Redesigning an antibody against ribosomal protein L7Ae

The target was ribosomal protein L7Ae from Alicyclobacillus.

Target sequence: MPDAAAVLSLLGMARRARAAIDGQDRILAAISSGQAKLVIVAFDSGLNGRKKMFDKTSYYHVPIVEFGDKAELGKAIGRKEAAAIAIVEDGFANKLRSRIGETLGGGAFDENSSV

Starting antibody Fv, numbered sequentially along each chain: VH: EVQLVESGGGLVQPGGSLRLSCATSGFTFSDYEMSWVRQPPGKALEWLGFITSKADGETTEYSASVKGRFSISRDNSQSILYLQMNTLRAEDSATYYCARSEEDNFAMDYWGQGTSVTVSS VL: DIVMTQSPSSLAVSAGEKVTMSCKSSQSLLRSSNKKNFLAWYQQKPGQSPKLLIYWASTRASGVPDRFTGSGSGTDFTLTINGVQAEDLAVYYCKQDYLLATFGGGTKLELK

Modelled complex:
Amino acid sequence: MPDAAAVLSLLGMARRARAAIDGQDRILAAISSGQAKLVIVAFDSGLNGRKKMFDKTSYYHVPIVEFGDKAELGKAIGRKEAAAIAIVEDGFANKLRSRIGETLGGGAFDENSSV
Amino acid sequence: EVQLVESGGGLVQPGGSLRLSCATSGFTFSDYEMSWVRQPPGKALEWLGFITSKADGETTEYSASVKGRFSISRDNSQSILYLQMNTLRAEDSATYYCARSEEDNFAMDYWGQGTSVTVSS
Amino acid sequence: DIVMTQSPSSLAVSAGEKVTMSCKSSQSLLRSSNKKNFLAWYQQKPGQSPKLLIYWASTRASGVPDRFTGSGSGTDFTLTINGVQAEDLAVYYCKQDYLLATFGGGTKLELK
């Protein structure tokens, strides 16, 4: 999808700017410390890791959304795969929320894509 | 001494293709993000795209003006940056520069001398 | 895309004068994570490649004379040349690196 490609491109820009973190422990720490402004979880992420992300973001009031698969997220940030990505910069987080909302049909961020 | 030398420019017809090279020396090429920038005669500089370092995955991004027509690649073993230009148009006529970007600030601290591309019938 | 607007498009001054030129962005260039403005200034003398003068809005690149000063934050930035010299004849460009890079239209400095 062209809209999905725009999201992945923006994730790559965030990574280049050192505003995107991958790795479960680093993401959980960023959520707890208040650095995480948005968390993106891959559709095919593992059940335990997914639960930890949703629980932690809920407790700390960090926006969370499911988008893409592990291979797509990984490629966007220069990795083979990534189960989740945390955005730690407001500007990128706001742009990503806007682009993901457009791709997912403009619904609330608690809606999940089935693709 | 850091050096960047572009080559491969010339005269080409509309709809044609051209590949530019940027030979580099004096630094560890694979550690740096590299960019292409162009300047039509008498006009402002226009950023075209970048390719990230080896450590950052060699990912590319492009300006809207060239996305889909131009592609950037790098040969880290030869320390050469490339720009593949397809479906060329008259408005692509310019001097083309390669530039090295600093990791933390992204400023282009070293530039080549440029190579001229003219797209004309 | 972030639009960069430079003004004036040209100006002419005598050697030794102080000049200022403006660069404005369509959105903030301040990155919240490190508090840096991703704005650089470049000098391009006639017939030459661009040369980096200033990065992070106010930090001079190596070898750049003290007479060049960058200032500003967010969306409004200024390049100041204190005591213009004959060798400063050039077009000056600002460039943002907050997102995909974009240059301003340039300010041409002419000397008498």

All structures and binding outcomes described here came from a prediction model, and none was measured.

The first design replaced F with W at position 50 of the heavy chain, in CDR-H2, where the phenyl ring lay against the target's M13 and R16. The modelled interface improved, and this became the working design. W50 kept the same partners, although light-chain S32 lost a hydrogen bond to the backbone of target D90. The broader indole probably offered more surface to the methionine and the long arginine side chain.

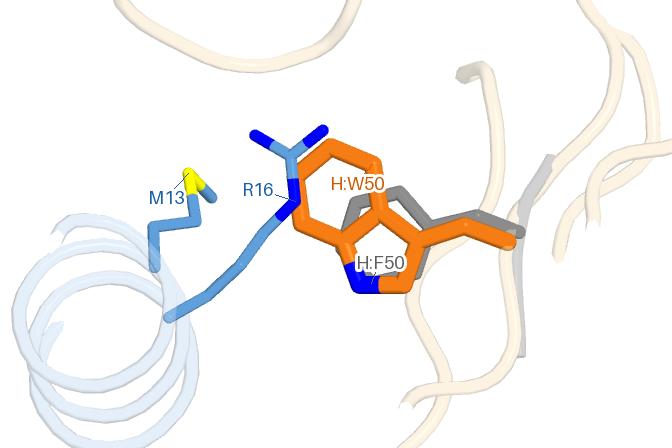
Heavy-chain F to W at position 50, with the old side chain in gray, the new one in orange, and target M13 and R16 in blue. Throughout, dashed lines are the polar contacts of just the one model drawn; only those that persist from model to model count as bonds in the text.

In CDR-H3, heavy-chain E103, which formed a salt bridge with target R18, was changed to Y. The prediction hardly moved, and E103 stayed. The tyrosine hydrogen-bonded to R18 and rested against it, while light-chain S32 regained its bond to the D90 backbone. These contacts seem to have been a fair exchange for the charge pair.

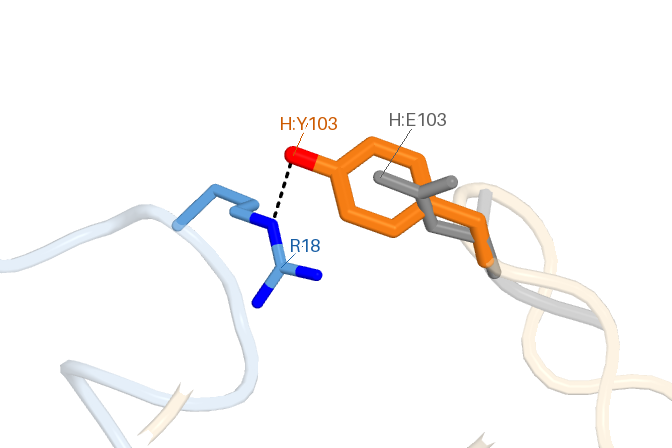
Heavy-chain E to Y at position 103, beside target R18.

Further along that loop came F to Y at position 106 of the heavy chain. The phenylalanine had touched target R16 and A17. This design was less likely to bind, by the model, and was set aside. Y106 stayed against R16 and hydrogen-bonded to its backbone, but left A17. Accommodating the added hydroxyl may have displaced the ring at a cost the new bond did not repay.

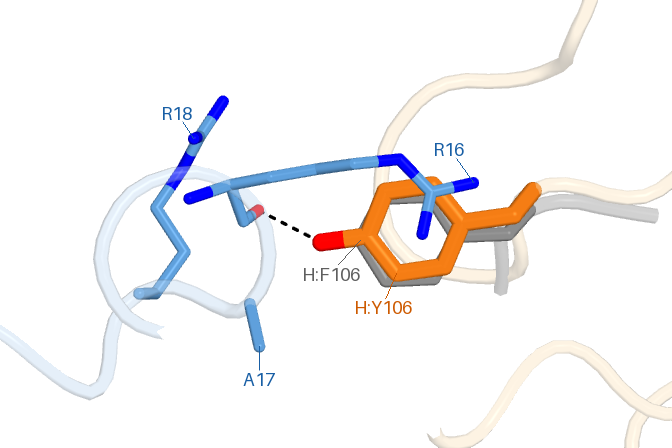
Heavy-chain F to Y at position 106, with target R16, A17 and R18.

Heavy-chain D56 in CDR-H2 was also salt-bridged to target R18, and the next replacement made it N. There was no clear predicted change, so the aspartate remained. N56 only grazed target I77 and G78, and heavy-chain E61 came away from target M13. Heavy-chain D104, however, took up a salt bridge with R18, suggesting that one nearby acid could stand in for another.

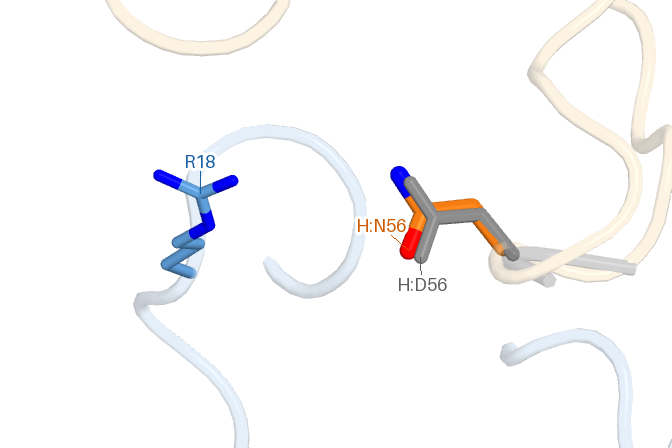
Heavy-chain D to N at position 56, shown with target R18.

On the light chain, R to L at position 31 altered a CDR-L1 residue that leaned on target E89 without forming a salt bridge. The result was a predicted gain, and L31 joined W50 in the working design. Leucine still lay against E89, and its neighbour S32 now nestled against target D90, hydrogen-bonding to both side chain and backbone. Heavy-chain E61 lost close packing with target S9 and M13, as did heavy-chain F106 with A17. The arginine's charge had apparently contributed little, and a more compact side chain may have let the loop settle closer.

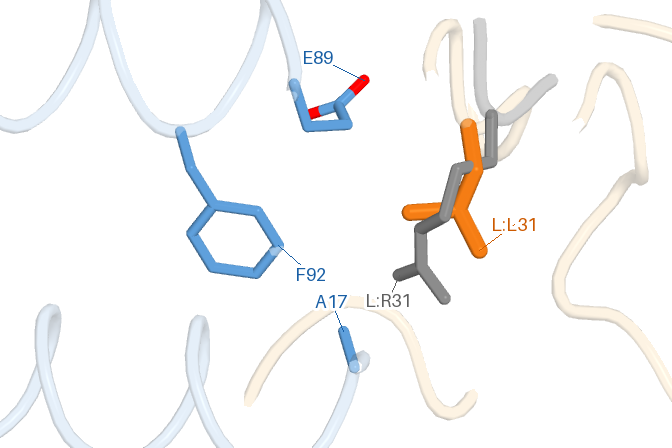
Light-chain R to L at position 31, among target A17, E89 and F92.

Heavy-chain F106, by now touching only target R16, was then replaced with H. By the model, the antibody became more likely to bind, and H106 was carried forward. The imidazole kept the packing and hydrogen-bonded to both the backbone and the side chain of R16, while heavy-chain E103 recovered its salt bridge with R18. Tyrosine had also reached that backbone, so that bond alone was an unlikely explanation. A smaller polar ring perhaps made its bonds with less disturbance.

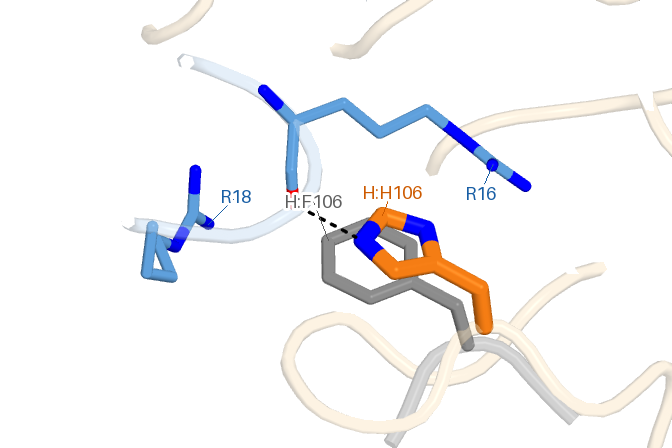
Heavy-chain F to H at position 106, next to target R16 and R18.

The next design tried S to K at position 32 of the light chain. The serine sat against target D90 and was hydrogen-bonded to both E89 and D90. The modelled interface deteriorated sharply, and the serine was kept. Despite the two acids nearby, K32 merely brushed E89, and light-chain S33 lost its contact with that residue. Lysine was probably too long for a place where a short hydroxyl side chain and the backbone had bonded at close range.

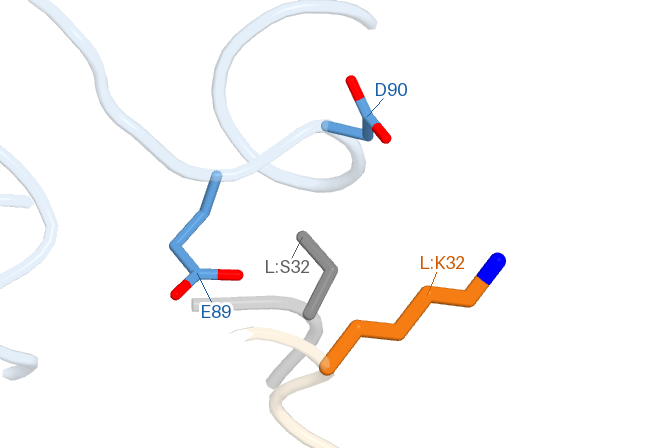
Light-chain S to K at position 32, facing target E89 and D90.

H to G at position 106 of the heavy chain removed the ring that touched and hydrogen-bonded to target R16. A large predicted loss followed, and the working design stood. The model could not place this antibody on the target with confidence, so no new contacts could be read. Glycine presumably left R16 less supported and may also have loosened CDR-H3.

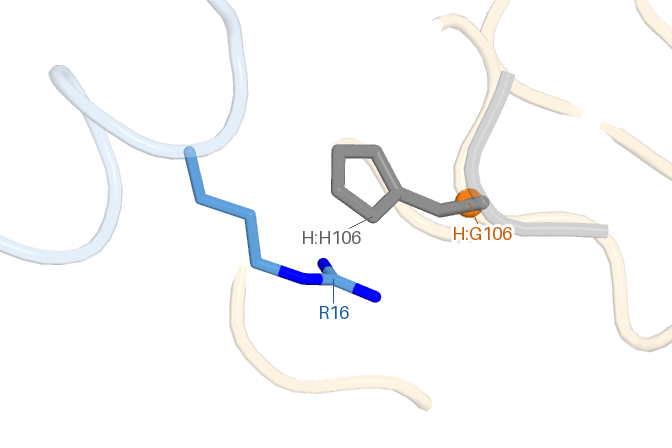
Heavy-chain H to G at position 106, with the variant laid onto the earlier design's pose beside target R16.

In CDR-L3, light-chain Y98 hydrogen-bonded to target E89 and lay against both E89 and F92. Replacing it with N gave a design that the model judged less likely to bind, and it was dropped. N98 made only glancing contact with F92. Its neighbours shifted too, light-chain L99 losing contact with F92 and D97 its packing against target R16. Asparagine could hydrogen-bond in principle, but it seemed to lack the reach and flat surface of tyrosine.

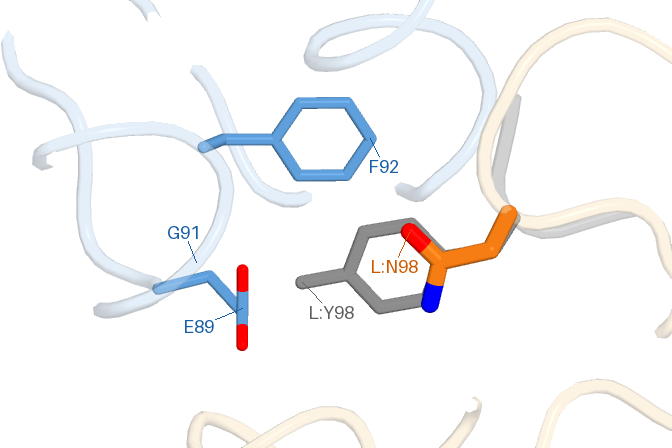
Light-chain Y to N at position 98, with target E89, G91 and F92.

Back in CDR-H2, G to D at position 57 added a side chain where the heavy chain had just skimmed target G78. This brought a predicted loss, so the glycine stayed. D57 pressed against G78, but heavy-chain D56 lost its salt bridge with R18 and light-chain D97 its packing with R16. The extra bulk, or a second acid beside D56, may have shifted the loop.

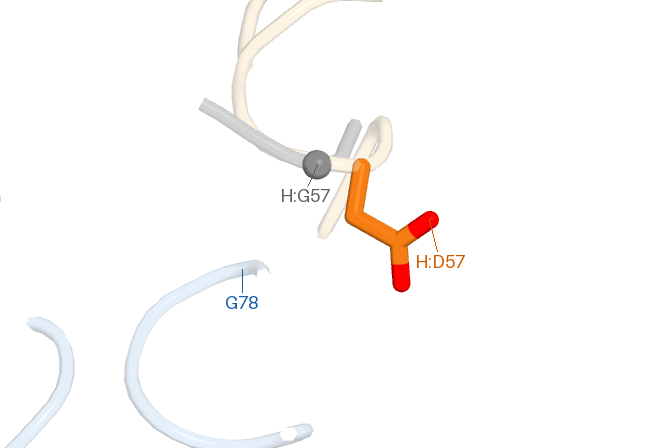
Heavy-chain G to D at position 57, near target G78.

Another design exchanged H for R at position 106 of the heavy chain, again giving up the imidazole that bonded to and rested on target R16. The modelled interface was about as good as before, and histidine was retained. R106 kept the packing and the backbone hydrogen bond, but lacked the bond to the side chain and brought positive charge close to R16 and R18. The contacts did not readily explain this tolerance, though nearby antibody acids may have offset the repulsion.

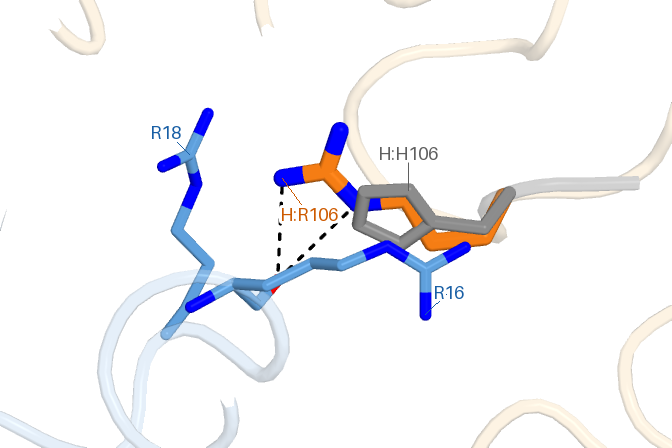
Heavy-chain H to R at position 106, alongside target R16 and R18.

Heavy-chain E33, in CDR-H1, lay against target R16 and formed a salt bridge with it. With Q in its place, the antibody was far less likely to bind, by the model, and the replacement was discarded. Q33 still touched R16 and hydrogen-bonded to it, although light-chain D97 lost its packing there. Since glutamine is nearly the same shape as glutamate, the missing negative charge was the likeliest cause.

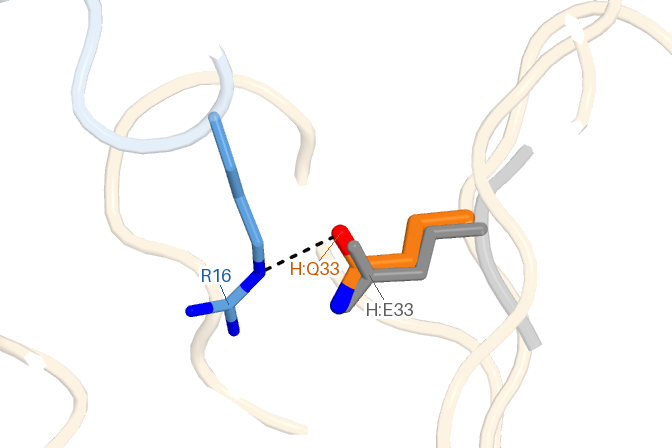
Heavy-chain E to Q at position 33, against target R16.

Light-chain S32, with its hydrogen bonds to target E89 and D90, was next changed to L. The predicted loss was large, and the working design kept its serine. Only the backbone bond to E89 survived at this position. Elsewhere, heavy-chain H106 lost its bond to the R16 side chain and light-chain D97 its packing with R16. Taken with the lysine result, this suggested that the site needed something both small and able to hydrogen-bond.

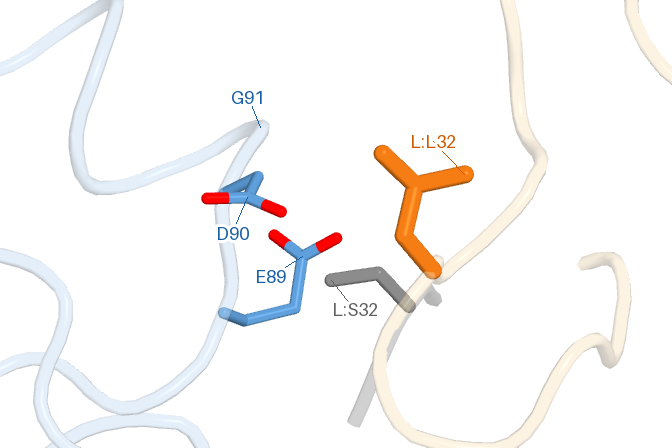
Light-chain S to L at position 32, with target E89, D90 and G91.

L to D at position 99 of the light chain changed a CDR-L3 residue nestled among target M13, F92 and K95. Here the modelled interface deteriorated greatly, and the design went no further. D99 formed a salt bridge with K95 but gave up the leucine's packing, and light-chain D97 again lost its packing against R16. A charge pair with a flexible lysine was probably poor compensation for uncovering a hydrophobic patch.

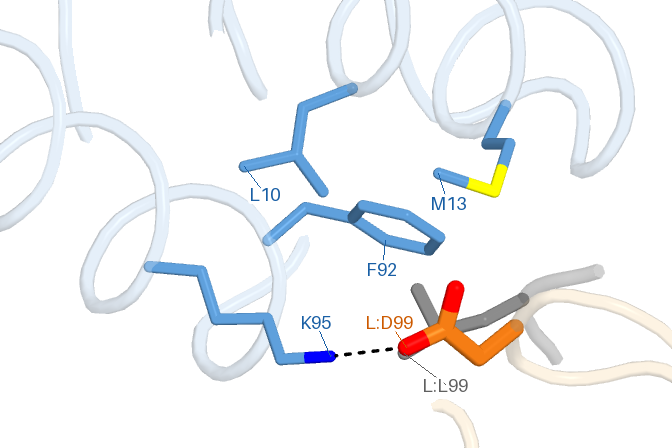
Light-chain L to D at position 99, among target L10, M13, F92 and K95.

Light-chain Q27, in CDR-L1, hydrogen-bonded to the same target lysine, K95, and was replaced with D. The predicted outcome was essentially unchanged, and Q27 stayed. The hydrogen bond became a salt bridge, with no other contacts altered. If this spot was open to water, the added attraction may have been largely screened.

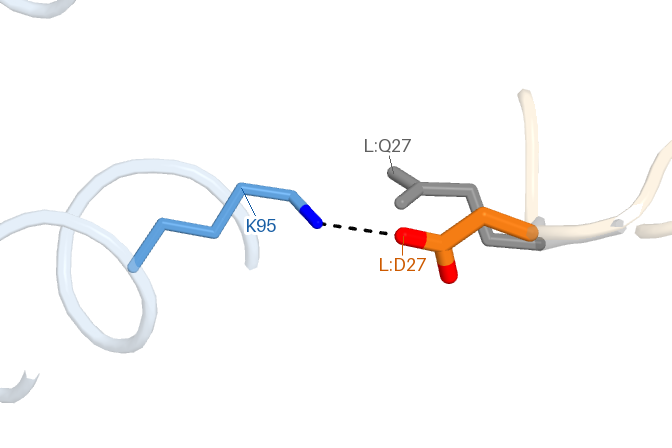
Light-chain Q to D at position 27, beside target K95.

At position 31 of the light chain, the L resting against target E89 was then changed to F. The model found binding less likely, so leucine remained. F31 touched more of the target, reaching A17, A19 and F92 as well as E89. Yet light-chain S32 lost its bond to the D90 side chain, light-chain S33 left E89, and heavy-chain H106 lost its bond to the R16 side chain. The ring seems to have made room for itself at the expense of its neighbours.

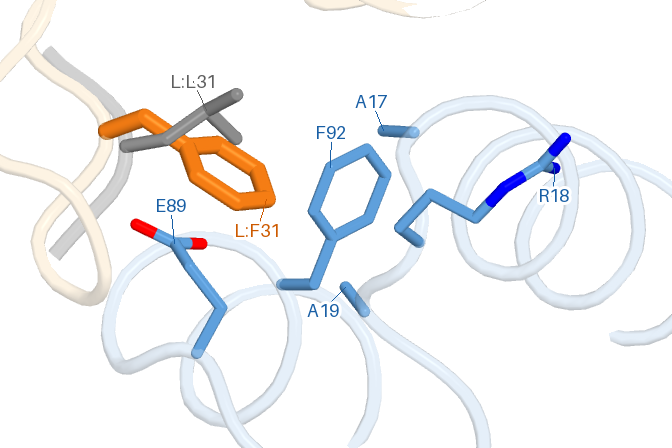
Light-chain L to F at position 31, with target A17, R18, A19, E89 and F92.

H to Y at position 106 of the heavy chain put a larger ring where the imidazole had packed against and hydrogen-bonded to target R16. The outcome was a predicted loss, and H106 was kept. Y106 preserved the packing and backbone bond but not the bond to the side chain. Arginine had lacked that bond too without penalty, so the cause more likely lay in the accompanying shifts: heavy-chain E103 lost its salt bridge with R18, and light-chain D97 its packing with R16.

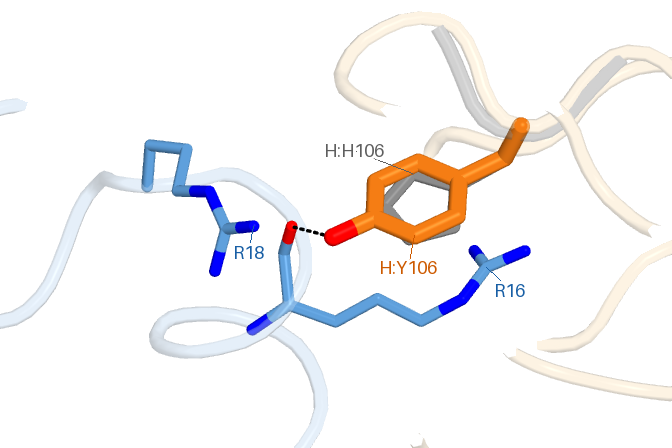
Heavy-chain H to Y at position 106, shown with target R16 and R18.

The best design overall carried three replacements: F to W at position 50 and F to H at position 106 of the heavy chain, and R to L at position 31 of the light chain. It showed a large predicted gain over the starting antibody, and its interface was modelled with confidence.

Final sequence: VH: EVQLVESGGGLVQPGGSLRLSCATSGFTFSDYEMSWVRQPPGKALEWLGWITSKADGETTEYSASVKGRFSISRDNSQSILYLQMNTLRAEDSATYYCARSEEDNHAMDYWGQGTSVTVSS VL: DIVMTQSPSSLAVSAGEKVTMSCKSSQSLLLSSNKKNFLAWYQQKPGQSPKLLIYWASTRASGVPDRFTGSGSGTDFTLTINGVQAEDLAVYYCKQDYLLATFGGGTKLELK

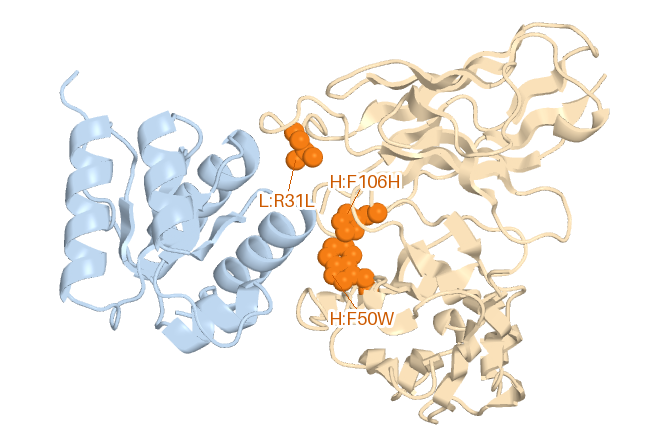
The whole final complex, with the target in pale blue, the antibody in pale orange, and the side chains that differ from the start as orange spheres.

The predictions favored, above all, a binder that surrounded target R16. That meant a negative charge at heavy-chain 33, a broad aromatic ring at heavy-chain 50 that also covered M13, and histidine at heavy-chain 106, where arginine did about as well. Light-chain D97 also formed a salt bridge with R16 and lost its packing there in many of the poorer designs, though it was never itself replaced.

Around target E89, D90 and F92, the model preferred a small hydrogen-bonding serine at light-chain 32, a medium-sized aliphatic residue at 31 and tyrosine at 98, with hydrophobic leucine at 99 covering M13 and F92. Polar contacts to target R18 and K95 were more forgiving, since heavy-chain 56 and 103 and light-chain 27 each accepted another polar side chain.

The predictions argued against neutralizing heavy-chain E33, putting glycine or tyrosine at heavy-chain 106, adding an acid at heavy-chain 57, enlarging light-chain S32 or L31, and trading light-chain Y98 or L99 for short polar residues. New contacts tended not to help when they unsettled the existing ones around R16, E89 and D90.